A binder for this site on an RNase III domain-containing protein from Pleosporales faced a chemically mixed surface. Lysines and arginines lay along the target's helices, together with a pair of glutamates, histidines and a tryptophan. The problem was to cover the nonpolar parts without stranding charged groups, which give up water when an interface closes over them.

Target sequence: MSYYESLQHQLHYTFHDTRLLEEAFIADGAVKSRNDLDTPPSGNKRLALIGDAVLRLSVLEEWFPGGGNTETGHNMIQEVGTNEKLKAVAEKWQLTKWLKENPCQAGKEAKTTLASTVEAIIGAVWFDCNRNLAEVQRLIKRLQA

Starting binder, a 90-residue minibinder: SREERIRKAIAGVKAMRKGVDGPMKVSIDGFLPILAILEDLLKKSKDSKERKEIEELMKILFKADDVIYDALMKADDKLKELRDKLYRLL

Folding the sequences together gives this model.
Amino acid sequence: MSYYESLQHQLHYTFHDTRLLEEAFIADGAVKSRNDLDTPPSGNKRLALIGDAVLRLSVLEEWFPGGGNTETGHNMIQEVGTNEKLKAVAEKWQLTKWLKENPCQAGKEAKTTLASTVEAIIGAVWFDCNRNLAEVQRLIKRLQA
Amino acid sequence: SREERIRKAIAGVKAMRKGVDGPMKVSIDGFLPILAILEDLLKKSKDSKERKEIEELMKILFKADDVIYDALMKADDKLKELRDKLYRLL
């Protein structure tokens, strides 16, 4: 059984390239290999940036057809994906089971690491599913249920 | 008016979509603790027959979750399509 098999069942998503999922679980500052297959120096932060953007797009896509003023859309973006909300998601799904983290990290940075892990998973799925927003929206709805 | 009736239909669709969200949450909130228990039982088990039985229970749990999740997401997809098309009638 692959290391990620249970997690993929829990997320209801099976990766075509599990290296994307592996990268999503590398916290900034974790120990990294120096071989040609090394993970990026910043761990999962690049995937987290993509995931943050996709999460915001998902919210706005749902909002747009009924469209109130743009202040409403802006407020929805401000409410989605707060570190507090994303940390709660990471805790609910027990994502620390797969997280490779920096053991010297302070408590506040640990919260940010959990939030970034959720965003990085969203980013990883975005790439792995060939940028299918509907598929990522299903993942987001499941994670935040 | 025509617009008022369409907006009433949209409100109805939004209520139906909210009705998908509740069962989704209940299903996940039930699924995760059961999985955690089965994983702990498997971790602590030394008997190969018992371990295989626990693994089979986990497969049943995953299958049940798959069926529930797929049904709820298919329903929500259709409701979202309906909502979006109703908005276009305005």

The structures and binding effects described here, however plausible, were computed and not measured. The binder met the target with its first and second helices. Each candidate carried replacements in the binder and was compared with the running best, initially the starting design.

Phe31→Met + Phe62→Asn was evaluated for its predicted effect on binding, and the call was neutral. On the first helix, Phe31 had rested against the target's Gln10, whereas methionine only grazed Gln10 and Arg142. On the second, asparagine still lay against the target's His9, as Phe62 had. Neither aromatic ring seemed essential, although new contacts from the binder's Met24 may have compensated.

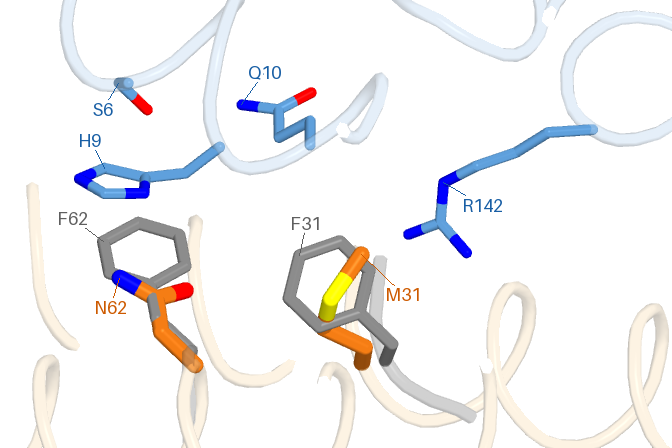
Phe31→Met + Phe62→Asn near the target's Ser6, His9, Gln10 and Arg142, with old side chains in gray, new ones in orange and target residues in blue. Only one of the repeated predictions is pictured each time, with dashes for its possible hydrogen bonds; the text goes by what most predictions agree on, which may be fewer bonds.

In a word, the prediction for Phe31→Ile was neutral. The shorter, branched isoleucine made no lasting contact with the target, but the binder's Leu32 now reached the target's Gln10, perhaps covering for the missing ring.

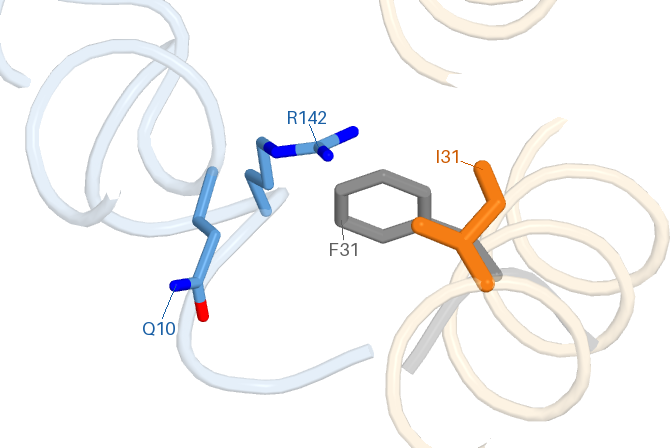
Phe31→Ile with the target's Gln10 and Arg142.

The takeaway for Leu32→Asn + Asp70→Leu was that predicted binding deteriorated. Leu32, on the first helix, had nestled against the target's Lys92 and Trp93, and asparagine kept only the tryptophan. On the second helix, Asp70 had brushed the target's His12, while leucine found no partner. A polar amide is plausibly a poor substitute for leucine beside an indole ring, but the two replacements were not separated.

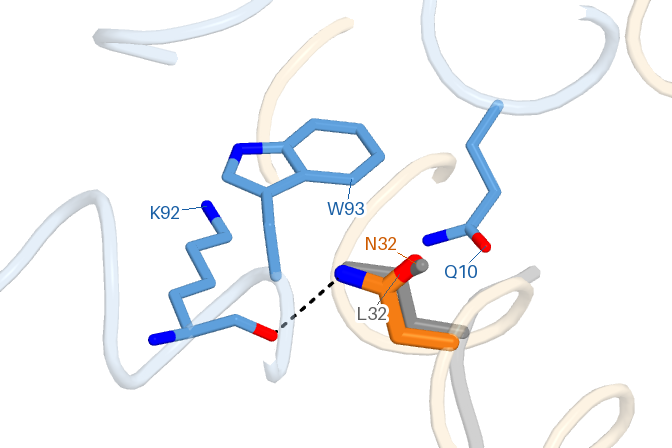
Leu32→Asn with the target's Gln10, Lys92 and Trp93.

With Asp29→Asn, binding was expected to stay level with the running best. Neutralizing this first-helix side chain reduced a salt bridge with the target's Lys92 to a glancing contact. The bridge may have been worth little, as is common for ion pairs that compete with water.

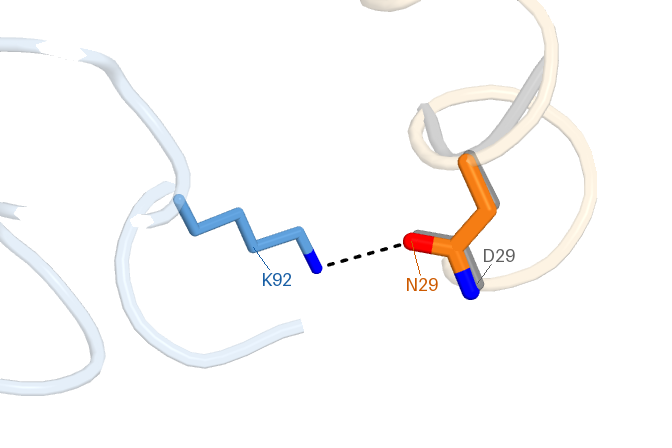
Asp29→Asn with the target's Lys92.

Asp29→Trp + Asp66→Ser was annotated as affinity-preserving in the prediction. The bridge to the target's Lys92 went again, and the bulky tryptophan settled on nothing in its place. Asp66, on the second helix, had leaned on the target's His12 and hydrogen-bonded to it, while serine scarcely reached it. Both aspartates appeared dispensable.

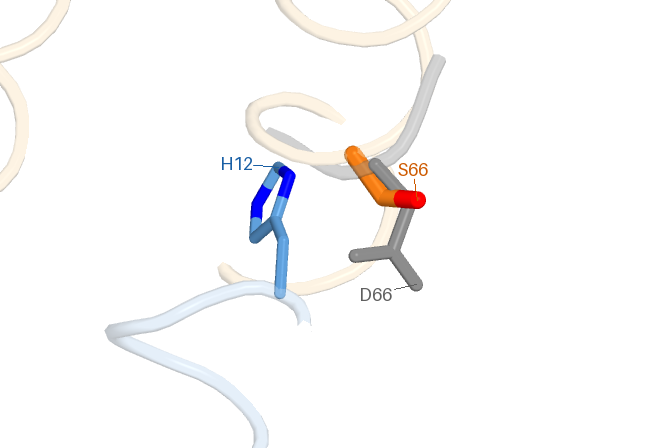
Asp66→Ser with the target's His12.

Glu39→Asp was assessed, and the computed call was neutral. Glu39, on the first helix, had formed a hydrogen bond with the target's Ser6 and a salt bridge with Lys97. Aspartate, one methylene shorter, kept only the bridge, suggesting that the bond to Ser6 mattered little.

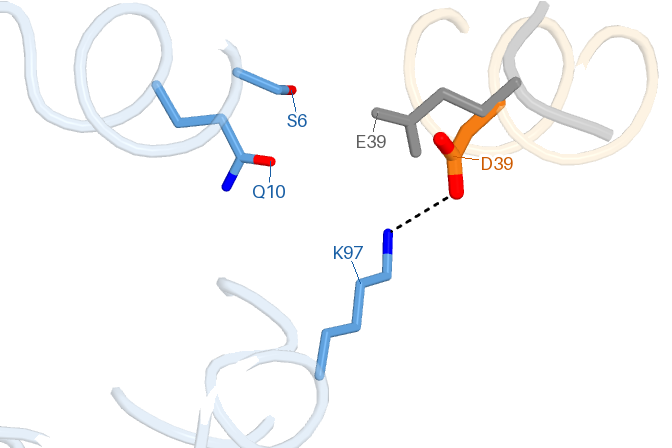
Glu39→Asp with the target's Ser6, Gln10 and Lys97.

Summed up in a word, Glu39→His + Phe62→Ser was predicted to be worse. Histidine lacked the negative charge to pair with the target's Lys97 and only skimmed Ser6, while the small serine largely withdrew from the target's His9. The tolerated Asp39 and Asn62 had preserved the Lys97 and His9 contacts respectively, so either loss, or both, could have been responsible.

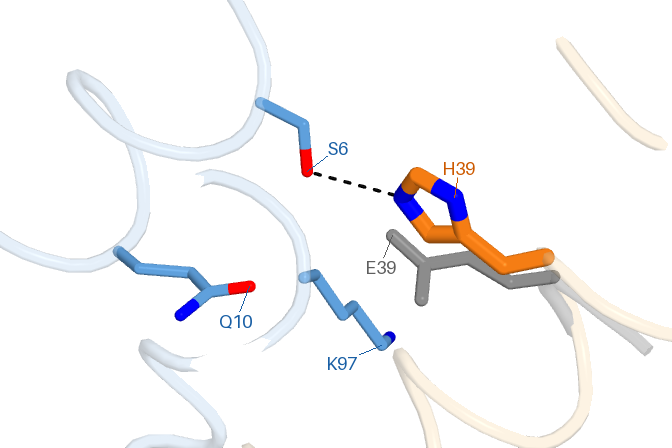
Glu39→His with the target's Ser6, Gln10 and Lys97.

For Leu32→Val, the takeaway was that modelled binding held steady. Valine gave up the target's Lys92 but stayed against Trp93, which the binder's Phe31 now also reached. Asparagine had lost the same lysine contact, so if position 32 contributed to that earlier decline, polarity was a likelier cause than reach.

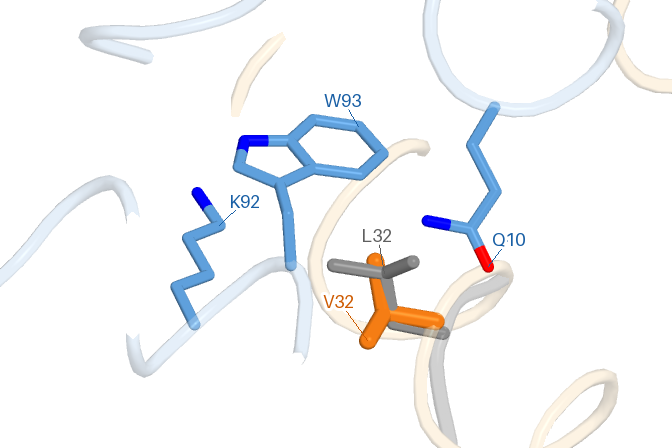
Leu32→Val with the target's Gln10, Lys92 and Trp93.

Once Arg83→Glu was in place, binding was expected to match the running best. This second-helix arginine had made a salt bridge with the target's Glu62 and a hydrogen bond to its backbone. Glutamate made neither, and the binder's Lys80 also lost its bridge to the target's Glu61. Small gains elsewhere, including a hydrogen bond from the binder's Asp65 to the target's His12, may have offset the charge reversal.

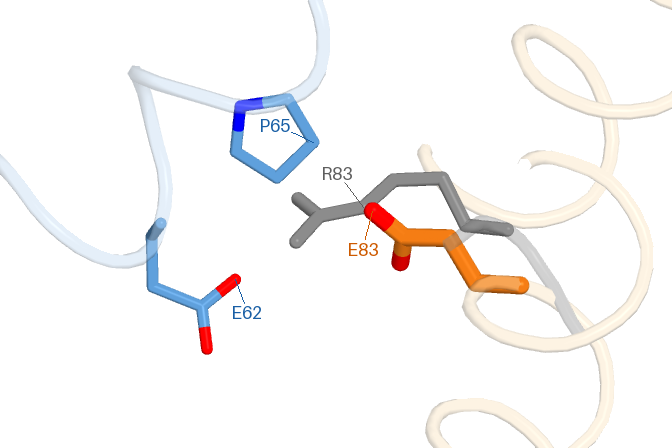
Arg83→Glu with the target's Glu62 and Pro65.

Phe62→Tyr + Asp70→Asn was classed as likely to preserve affinity. Tyrosine stayed against the target's His9 and used its hydroxyl to hydrogen-bond with Ser6. Asn70 lost the aspartate's faint contact with the target's His12, which the binder's Asp65 engaged instead. The added hydrogen bonds brought no evident net gain.

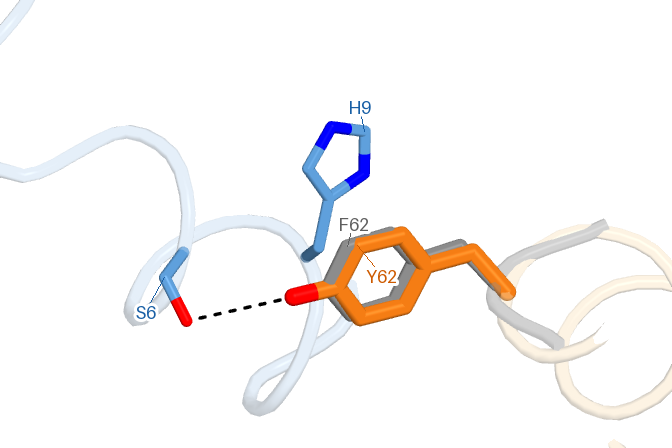
Phe62→Tyr with the target's Ser6 and His9.

Lys80→Arg was evaluated, and the predicted effect was neutral. On the second helix, lysine had bridged the target's Glu61 and Glu62 and hydrogen-bonded to Gln137. Arginine kept Glu62 and Gln137 but let go of Glu61, so either cation seemed to suit this acidic patch. No candidate so far had displaced the starting design.

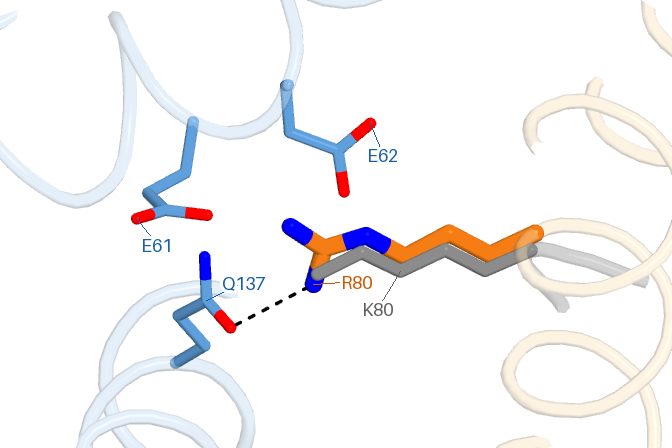
Lys80→Arg with the target's Glu61, Glu62 and Gln137.

The one-word prediction for Ala15→Lys + Ile28→Val was better. Both positions lay on the first helix, and neither alanine nor lysine at 15 held a contact with the target. Valine kept isoleucine's contacts with the target's Trp93 and Arg142 and added Ala145. Hydrogen bonds shifted too: the binder's Asp65 and Tyr87 gained bonds to the target's His12 and Gly66 backbone, while its Tyr69 and Arg83 lost theirs to the target's backbone. The smaller side chain may have let the helix seat more snugly, though neither replacement was tested alone. Both were carried forward in the new running best.

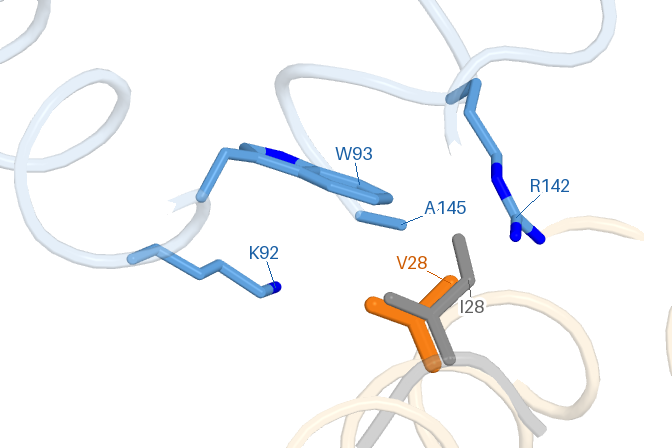
Ile28→Val with the target's Lys92, Trp93, Arg142 and Ala145.

The takeaway for Asp21→Glu + Phe31→Leu was that predicted binding held steady. Asp21, on the first helix, had paired with the target's Lys141, and the longer glutamate did not, despite its identical charge. Leucine left the target's Gln10 and only brushed Arg142. Position 31 again looked permissive, and the pair was not kept.

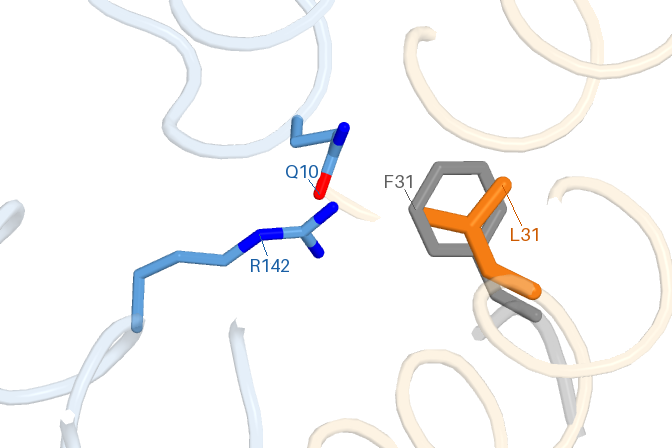
Phe31→Leu with the target's Gln10 and Arg142.

With Lys43→Glu, binding was expected to remain level with the running best. Neither side chain engaged the target from this first-helix position, which probably explained why reversing the charge made so little difference.

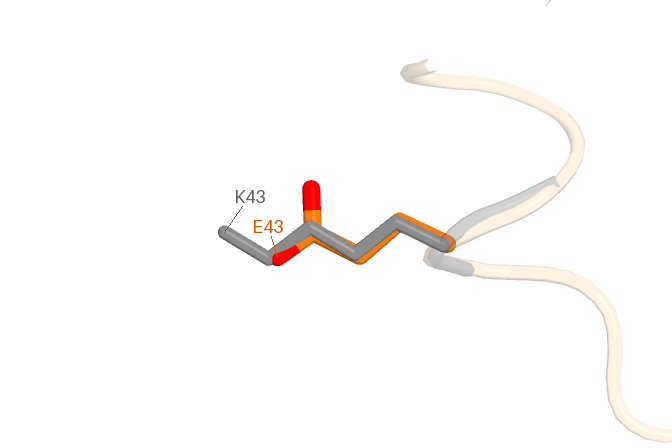
Lys43→Glu, with no target residue close enough to be drawn.

Met24→Tyr was annotated as affinity-lowering in the prediction. This first-helix methionine had lightly touched the target's Arg142 and Ala145. Tyrosine pressed against both, reached Lys141 and hydrogen-bonded to Arg142. However, the binder's Val28 lost the target's Arg142, and its Lys80 lost the bridge to Glu61. The rigid ring may have gained its own contacts at the expense of the wider fit.

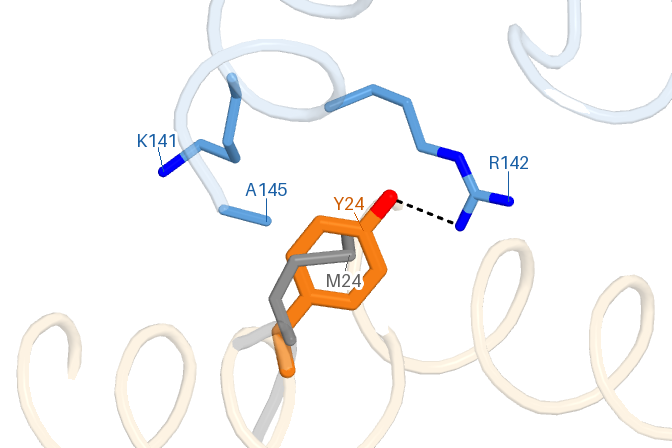
Met24→Tyr with the target's Lys141, Arg142 and Ala145.

Pro23→Ala was evaluated, and the computed call was favorable. Neither residue had a stable contact with the target, and the contact changes did not explain the gain: the binder's Asp21, Asp66 and Lys80 lost polar links to the target's Lys141, His12 and Gln137 respectively. Proline lacks the backbone NH used in helical hydrogen bonding, whereas alanine favors helices, so the first helix may have become better formed. The replacement was kept.

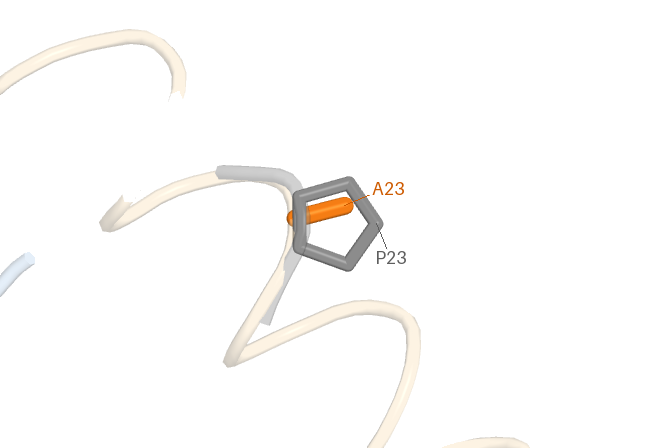
Pro23→Ala, with no target residue close enough to be drawn.

The overall best thus carried Ala15→Lys + Pro23→Ala + Ile28→Val. It was predicted to bind far better than the starting design, with a confidently modelled interface.

Final binder: SREERIRKAIAGVKKMRKGVDGAMKVSVDGFLPILAILEDLLKKSKDSKERKEIEELMKILFKADDVIYDALMKADDKLKELRDKLYRLL

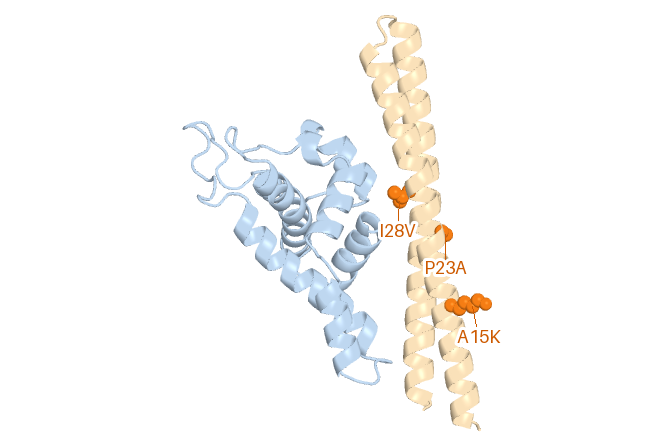
The whole final complex, with the target in pale blue, the binder in pale orange and side chains that differ from the start as orange spheres.

Overall, the predictions favored compact nonpolar side chains over the target's Trp93, Arg142 and Ala145: valine at binder position 28, leucine or valine at 32, and flexible methionine at 24, with alanine instead of proline at 23. They were also consistent with a need for an acid at 39 facing the target's Lys97 and a side chain at 62 large enough to reach His9. Either lysine or arginine served at 80 beside the target's Glu62.

Other contacts in the final model were never varied, so their value remained unknown. The binder's Arg17, Asp65 and Asp76 paired with the target's Glu62, Arg142 and Lys141 respectively. Its Leu35 lay against the target's Gln10, Tyr69 against His12 and Arg142, Met73 against Arg138, and Tyr87 against the Pro65–Gly66 loop.

Binder positions 21, 29, 31, 43, 66 and 83 tolerated the replacements tried. The predictions argued against tyrosine at 24 and against the combinations Leu32→Asn + Asp70→Leu and Glu39→His + Phe62→Ser. They appeared to reward a well-formed, well-seated first helix more than extra hydrogen bonds.